# Minibinder variants against a Geobacillus HD-GYP domain-containing protein

The target is an HD-GYP domain-containing protein from Geobacillus.

Target sequence: MVRVNRSRLREGCVLADDVLGPTKRPIIPKNTIITEPLLHVLEKFLIDEVEIEPVLANGEPFFEEDVIGTTAHRQPISSYLQAVQRYKQLFQSWQSGLPIEIREIRELIIPLLEQMAHAKHDLLTVRHYASKDDYLYHHAVSVGVIAGLLAMELGYSEGECYQVALAGALADCGMAKVSKQVLWKSSALTEAEFNEVKQHPIFGYRMVQKIPALTHGAKLAVLQHHERKDGSGYPLGVQAEKIHPYSLIVAVADVFHAMTSERLYRRKQSPFRAIETIWREQPSKLDAQAVAALINGLIGLQKGTIVRLSDGQRAEVISARSDDPVRPIVKIIETGQLLPLNQRRDLFIDEIL

Starting binder sequence: GFPRRPPTDALVETFLQLHEGLVEALKNSTYSKAAKEALIRIMDAHFRKIFNEDDPEKRERLIERAREKIAFLRANPNAPDREVIRYARQ

This is the structural model for those sequences.
Amino acid sequence: MVRVNRSRLREGCVLADDVLGPTKRPIIPKNTIITEPLLHVLEKFLIDEVEIEPVLANGEPFFEEDVIGTTAHRQPISSYLQAVQRYKQLFQSWQSGLPIEIREIRELIIPLLEQMAHAKHDLLTVRHYASKDDYLYHHAVSVGVIAGLLAMELGYSEGECYQVALAGALADCGMAKVSKQVLWKSSALTEAEFNEVKQHPIFGYRMVQKIPALTHGAKLAVLQHHERKDGSGYPLGVQAEKIHPYSLIVAVADVFHAMTSERLYRRKQSPFRAIETIWREQPSKLDAQAVAALINGLIGLQKGTIVRLSDGQRAEVISARSDDPVRPIVKIIETGQLLPLNQRRDLFIDEIL
Amino acid sequence: GFPRRPPTDALVETFLQLHEGLVEALKNSTYSKAAKEALIRIMDAHFRKIFNEDDPEKRERLIERAREKIAFLRANPNAPDREVIRYARQ
């Protein structure tokens, strides 16, 4: 949900929460589609801000910015949302017992991957358009795109990058075979329910194993995307040398998207905090080269980049560090002071300006 | 760089057959829920050994032992929990 000023509303916005009047009684219920008369009601009752869904009633994304907000500037986000809705339909067909049609997944993911290769800022933005009910489908599409981009950064051939992207998009396809009671449970899972969820890589492998258009590596990535280098993963608990390189890439994409989606509910968190957590807390579990590709290829802390620190200071990135890549040496713009961020754990990069 | 040795299609197919055999044996049993969960954990550890073993002869012996454990569960669907767990841990 997005909190917006009344002046930014337009017809087709959908209320994400009840609008309360001055007496704290509801005056417009949740899920109401905003119309011109309702805009006048909000003004009459002096309601300055409302909570809305990030997607309009017609399925298009809500863009809050007024300056030259043409469809061309937001095409990657709209394409992403269309891919998510199509993936949802395919997932529901798998729940009904229909097989995976690999052409449908290729048509969904490959054009989006190519588009996002030139629109990485938009890719970081799509998480703001995810709804709680559609998280699973957003996760699948995002992991596919991120994994494909990581493969590109790592120097894989075009065909291999497509296979990694397909594997990422299909990594959780086995969730279609998890019982609906467990899949959509809103409370903590029992051990038995969690063990059922942990079977989804096996279920997924069975769903993809006979697809000729997928390489063995892509099929293994569906099976192994929850394996970890130290053998602590599942379903098999295999160690690094038994994990296919595609599986290691998908695992990094999976963890990153899951962490930045949870960071969406914590407005004080950033992708840079998620990356730091991955880099510091997961070094024996996740592939270091794939994590480095995430930092260098998707996040982009290059020399000369202007950033805002967590205390509000503006700084310029002076040099990267191989041992702590999200804590470069920066130069504070106002003072000229050089500041190695690895020596200031109380600060972190909040955003790129 | 040391070469990676991901599992072959044949090894994954063998695992799928063993996994299906385990699931079916537990489905047809009267073991308690806790015992079924323990047996799953024990067999997961056994499957892990199979996939991490590089020596083809040792791997085949581990596969054969997994078959023996599953065959025991099939033959003894009404055995006491402690008996089946003890057998599976060996």

All structures and outcomes here are computed predictions, and none has been confirmed by experiment.

## Trial 1: p.Leu16Ala and p.Lys33Glu

The starting design is the first reference, the best design so far. Its Leu16, in helix 1, rests against target Tyr205 and Arg206, while Lys33, in helix 2, only grazes target Ala192. The double variant is predicted to be a far weaker binder than the reference and is dropped.

It cannot be placed on the target with confidence, so there are no new contacts to read. Losing most of the leucine's nonpolar surface is a plausible cause, but the charge reversal at position 33 may also contribute.

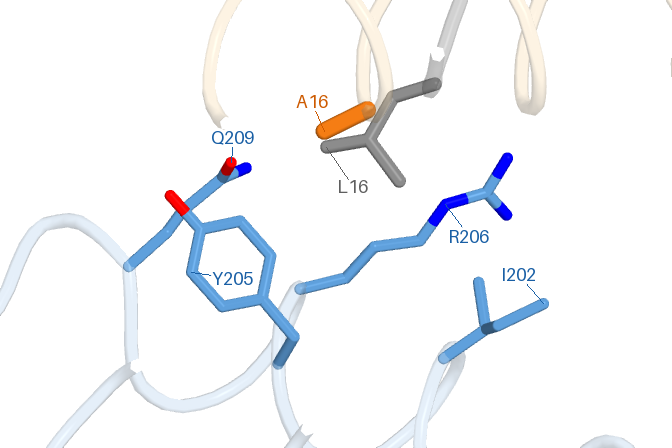
Binder p.Leu16Ala, with the old side chain in gray, the new one in orange, and target Ile202, Tyr205, Arg206 and Gln209 in blue. Each close-up shows one of several predicted models, with close polar atoms joined by dashes; the text goes by what most predictions agree on, which may be fewer bonds.

## Trial 2: p.Phe51Trp and p.Asn52Thr

Both mutations lie in binder helix 2. Phe51 sits against target Leu236 and Val238, and Asn52 makes only marginal contact with target Gly237, Val238, Gln239 and Lys242. The prediction places the pair far below the reference, which stands.

No reliable complex emerges. Tryptophan may be too bulky for this target loop, or the β-branched threonine may suit the binder helix poorly.

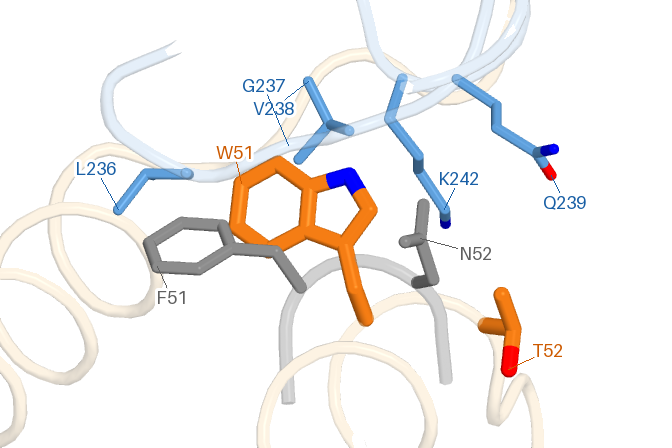
Binder p.Phe51Trp and p.Asn52Thr beside target Leu236, Gly237, Val238, Gln239 and Lys242.

## Trial 3: p.Val23Tyr

Binder Val23, in helix 1, has no consistent contact with the target. In the model, p.Val23Tyr likely favors complex formation, and the variant becomes the reference.

Tyr23 lies against target Gln199, suggesting that the longer aromatic side chain spans a gap that valine cannot. Elsewhere, binder Asn52 gains a hydrogen bond to the backbone of target Gly237, and binder Asp54 comes near the like-charged target Glu241.

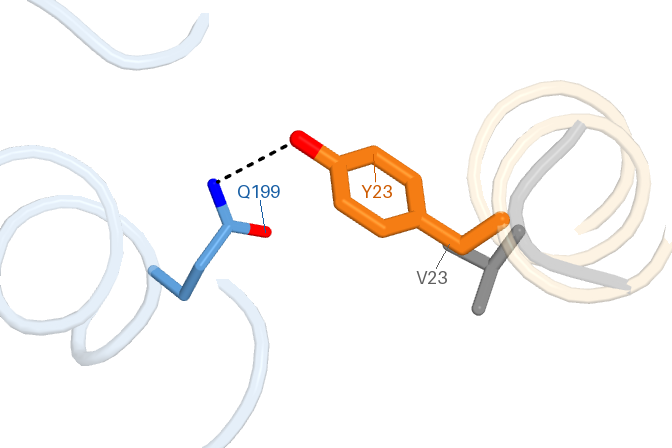
Binder p.Val23Tyr beside target Gln199.

## Trial 4: p.Phe2Lys and p.Glu37Gln

Phe2, in the binder's N-terminal loop, has no lasting target contact, and Glu37, in helix 2, just brushes target Ala192. Predicted affinity improves over the reference, so both mutations are carried forward.

Lys2 meets target Glu241 and forms a salt bridge with it. Gln37 settles against target Ala192 and hydrogen-bonds to target Asn195. Both may suit the local charge, one adding a cation near Glu241 and the other removing an anion near target Glu191, but neither can be credited alone.

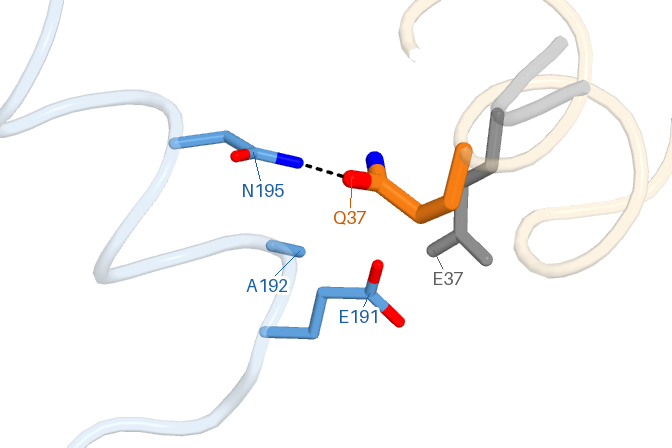
Binder p.Glu37Gln beside target Glu191, Ala192 and Asn195.

## Trial 5: p.Val12Leu and p.Arg48Met

Binder Val12, in helix 1, nestles against target Tyr205 and Leu223. Binder Arg48, in helix 2, lies along target Gly237 and hydrogen-bonds to the backbone of target Gly231. On this prediction, the two mutations would make binding far weaker, and neither is kept.

The model finds no dependable binding arrangement. Leucine may crowd a site that fits valine, and methionine cannot donate arginine's side-chain hydrogen bond. Either change could account for the loss.

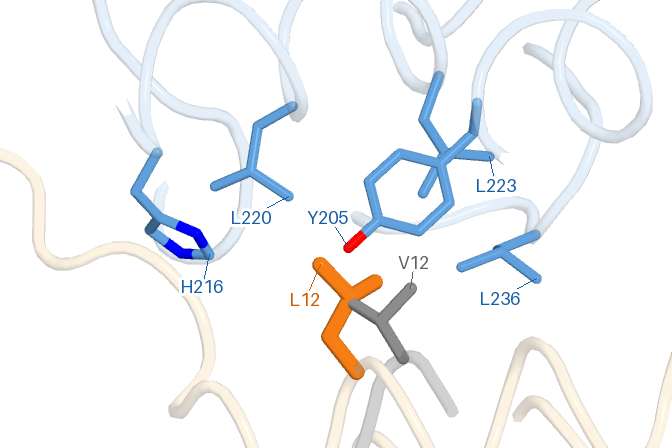
Binder p.Val12Leu beside target Tyr205, His216, Leu220, Leu223 and Leu236.

## Trial 6: p.Arg48Lys

Binder Arg48, which contacts target Gly237 and bonds to the backbone of target Gly231, now changes alone. The p.Arg48Lys variant is expected to bind about as well as the reference, so arginine stays.

Lys48 reproduces both contacts. A long, positively charged hydrogen-bond donor appears sufficient here, with no particular need for the guanidinium group.

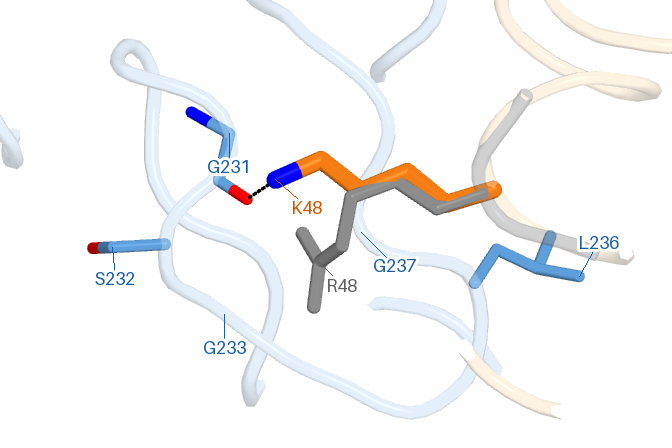
Binder p.Arg48Lys beside target Gly231, Ser232, Gly233, Leu236 and Gly237.

## Trial 7: p.Leu16Val and p.Gln37Glu

In the reference, binder Leu16 touches target Ile202, Tyr205 and Arg206, while binder Gln37 contacts target Ala192 and hydrogen-bonds to target Asn195. Modelling against the target ranks this variant below the reference, and it is set aside.

Val16 keeps Tyr205 and Arg206 but no longer reaches Ile202. Glu37 gives up the glutamine's contacts and puts a negative charge near target Glu191. Both reduced packing and repulsion could contribute.

More distant contacts also shift. Binder Asn52 loses its bonds to the backbone of target Gly237 and Gln239, while binder Asp9, Arg48 and Phe51 gain interactions with target His216, Leu236 and Val238, respectively.

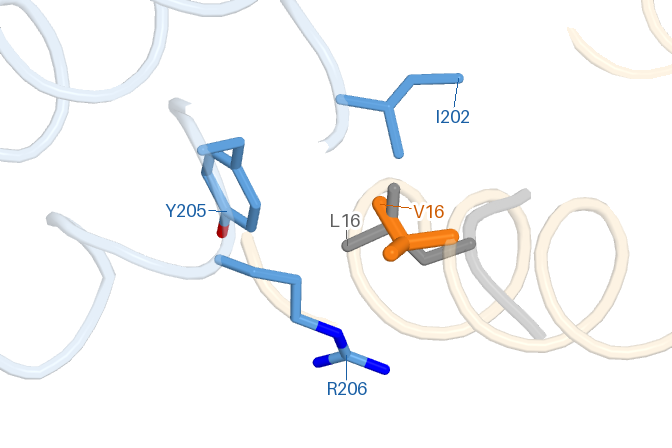
Binder p.Leu16Val beside target Ile202, Tyr205 and Arg206.

## Trial 8: p.Asn52Trp

Binder Asn52, in helix 2, hydrogen-bonds to the backbone of target Gly237 and Gln239. The computation suggests that p.Asn52Trp strongly disfavors complex formation, so the reference is unchanged.

The variant's position on the target is too uncertain to assign contacts. A small amide can both donate and accept hydrogen bonds close to a loop backbone, and the large indole probably neither fits that space nor replaces those bonds.

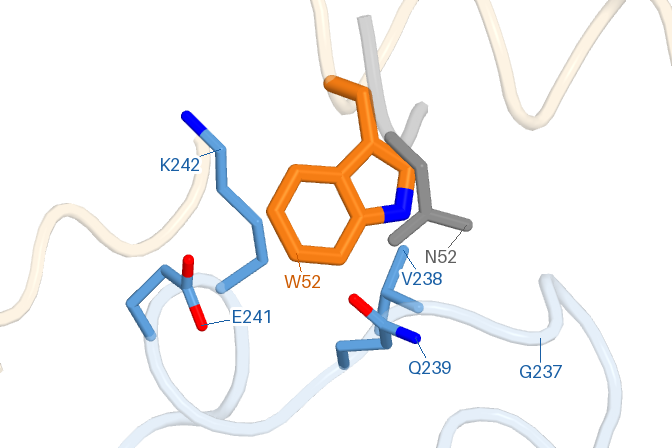
Binder p.Asn52Trp beside target Gly237, Val238, Gln239, Glu241 and Lys242.

## Trial 9: p.Tyr23Leu and p.Arg48Gln

Binder Tyr23 leans on target Gln199, and binder Arg48 engages target Gly237 and the Gly231 backbone. Computed affinity shows a large decline from the reference, and both mutations are discarded.

Leu23, like the earlier valine, finds no stable partner. Gln48 lies against target Leu236 and Gly237 and bonds to the Gly237 backbone instead. Binder Glu13 loses its salt bridge to target Arg206, and binder Gln37 loses target Ala192 and Asn195. New contacts from binder Asp9, Leu16 and Phe51 apparently do not compensate. Such scattered changes suggest that the binder sits differently, though either mutation could be responsible.

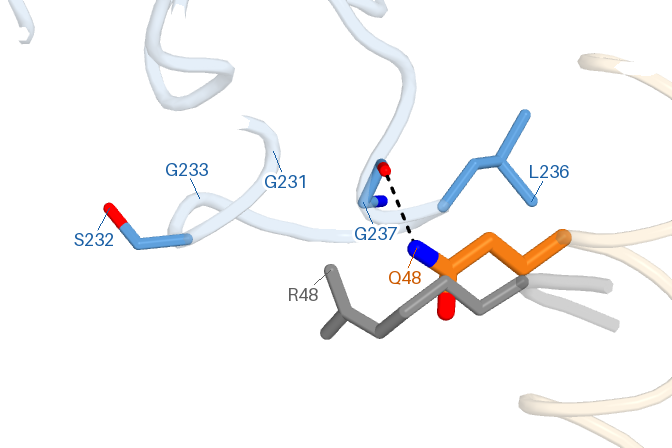
Binder p.Arg48Gln beside target Gly231, Ser232, Gly233, Leu236 and Gly237.

## Trial 10: p.Phe51Met

In the reference, binder Phe51 in helix 2 rests on target Leu236. On this prediction, p.Phe51Met would make binding stronger, and the variant becomes the reference.

Met51 touches the same leucine, so the contacts alone do not explain the gain. A flexible nonpolar chain may adapt to this loop more easily than a rigid ring.

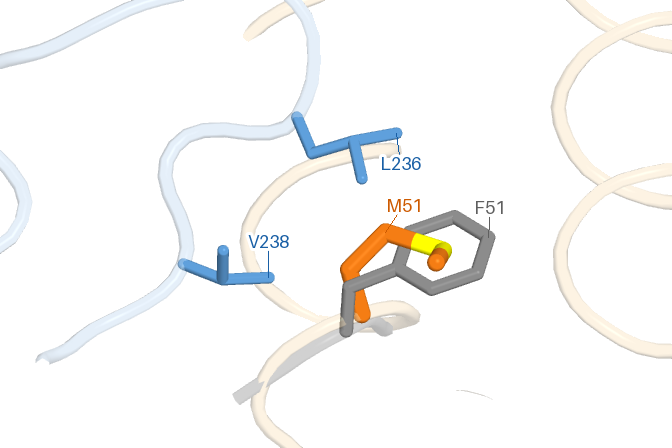
Binder p.Phe51Met beside target Leu236 and Val238.

## Trial 11: p.Pro6Ile and p.Arg41Lys

Pro6, in the binder's N-terminal loop, contacts target His244, and Arg41, in helix 2, forms a salt bridge with target Glu191. The double variant is predicted to bind much like the reference and is not adopted.

Ile6 keeps His244 and adds target Lys242 and Ile243, while Lys41 preserves the salt bridge. Binder Pro7 also meets target Lys242, and binder Asp54 is no longer close to target Glu241. The added contacts bring no evident net benefit, although opposing effects of the two mutations could cancel.

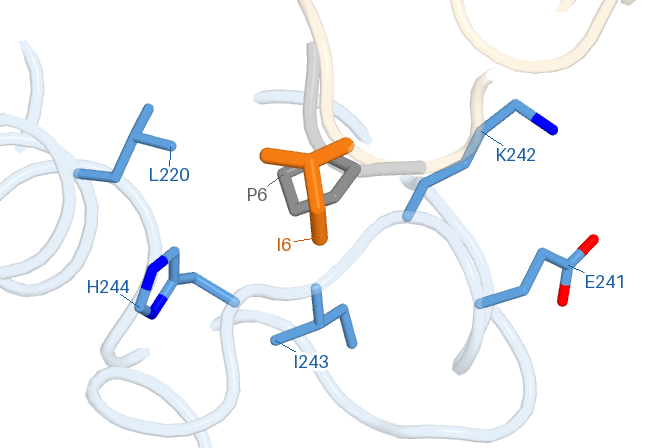
Binder p.Pro6Ile beside target Leu220, Glu241, Lys242, Ile243 and His244.

## Trial 12: p.Pro3Asp and p.Asp9Gly

Binder Pro3, in the N-terminal loop, skims target Glu241, and binder Asp9, in helix 1, hydrogen-bonds to target His216. The prediction puts this pair roughly level with the reference, which is retained.

Asp3 stays at the fringe of Glu241, and Gly9 has only faint contact with target Tyr205 and His216. Binder Arg48 also loses its bond to target Gly231. Neither lost hydrogen bond seems essential in this setting.

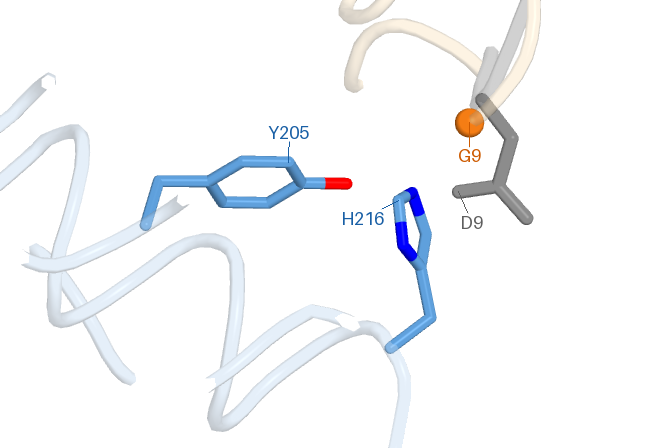
Binder p.Asp9Gly beside target Tyr205 and His216.

## Trial 13: p.Glu20Gln

Binder Glu20, in helix 1, forms a salt bridge with target Arg206. As modelled, p.Glu20Gln likely disfavors complex formation by a wide margin, and glutamate stays.

Gln20 hardly reaches Arg206, and the hydrogen bonds from binder Gln37 to target Asn195 and from binder Arg48 to target Gly231 disappear. Because glutamine is nearly the same size as glutamate, the missing negative charge is the probable cause.

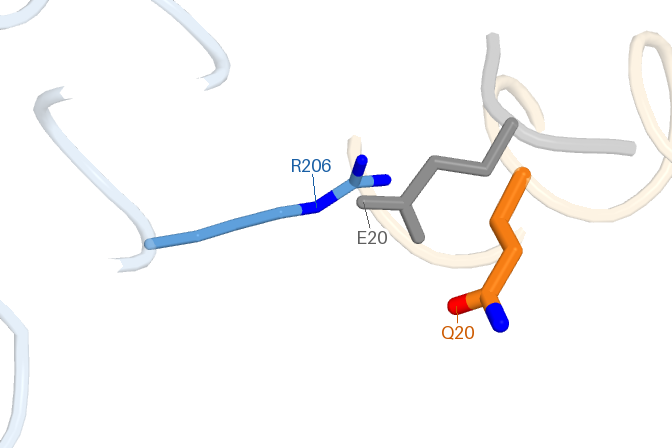
Binder p.Glu20Gln beside target Arg206.

## The highest-ranked design

The variant from trial 10 ranks best overall. It carries p.Phe2Lys, p.Val23Tyr, p.Glu37Gln and p.Phe51Met, has a confidently modelled interface, and is predicted to bind far better than the starting design.

Final binder sequence: GKPRRPPTDALVETFLQLHEGLYEALKNSTYSKAAKQALIRIMDAHFRKIMNEDDPEKRERLIERAREKIAFLRANPNAPDREVIRYARQ

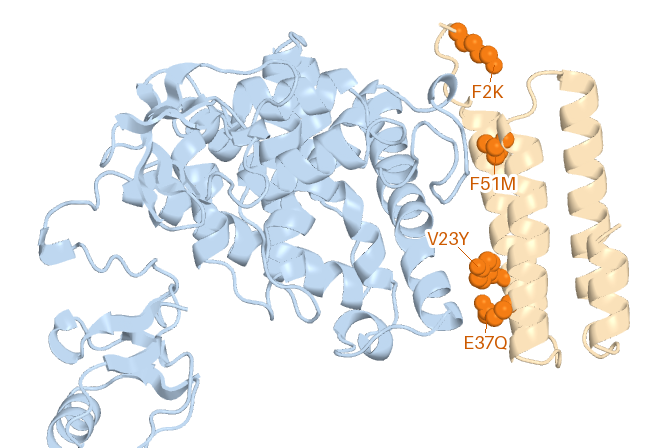
The whole final complex, with the target in pale blue, the binder in pale orange and the side chains that differ from the start as orange spheres.

## What this target wants from a binder

Along binder helix 1, the predictions favor a negative charge at position 20, facing target Arg206, and tyrosine at 23, reaching target Gln199. Single mutations support both. Leucine at 16 and a compact valine at 12 appear to suit the surface around target Ile202, Tyr205 and Leu223, although that evidence comes from paired mutations.

Along binder helix 2, they favor a flexible nonpolar methionine at 51 against target Leu236, a small amide at 52 for the target loop backbone, and arginine or lysine at 48. Paired trials also point to neutral glutamine at 37 and allow either cation at 41, opposite target Glu191.

The binder's N-terminal region seems more tolerant, accepting paired changes involving positions 3, 6 and 9. Lys2 remains beside target Glu241, though without its salt bridge in the final model. Binder Arg4, Arg5, Glu13, Phe15, His19 and Asp54 also contact the target but are untested.

The predictions argue most directly against neutralizing binder Glu20 or placing tryptophan at 52. With less certainty, they also discourage shortening Leu16, enlarging Val12, removing the charge at 48, putting an acid at 37, or combining tryptophan at 51 with threonine at 52.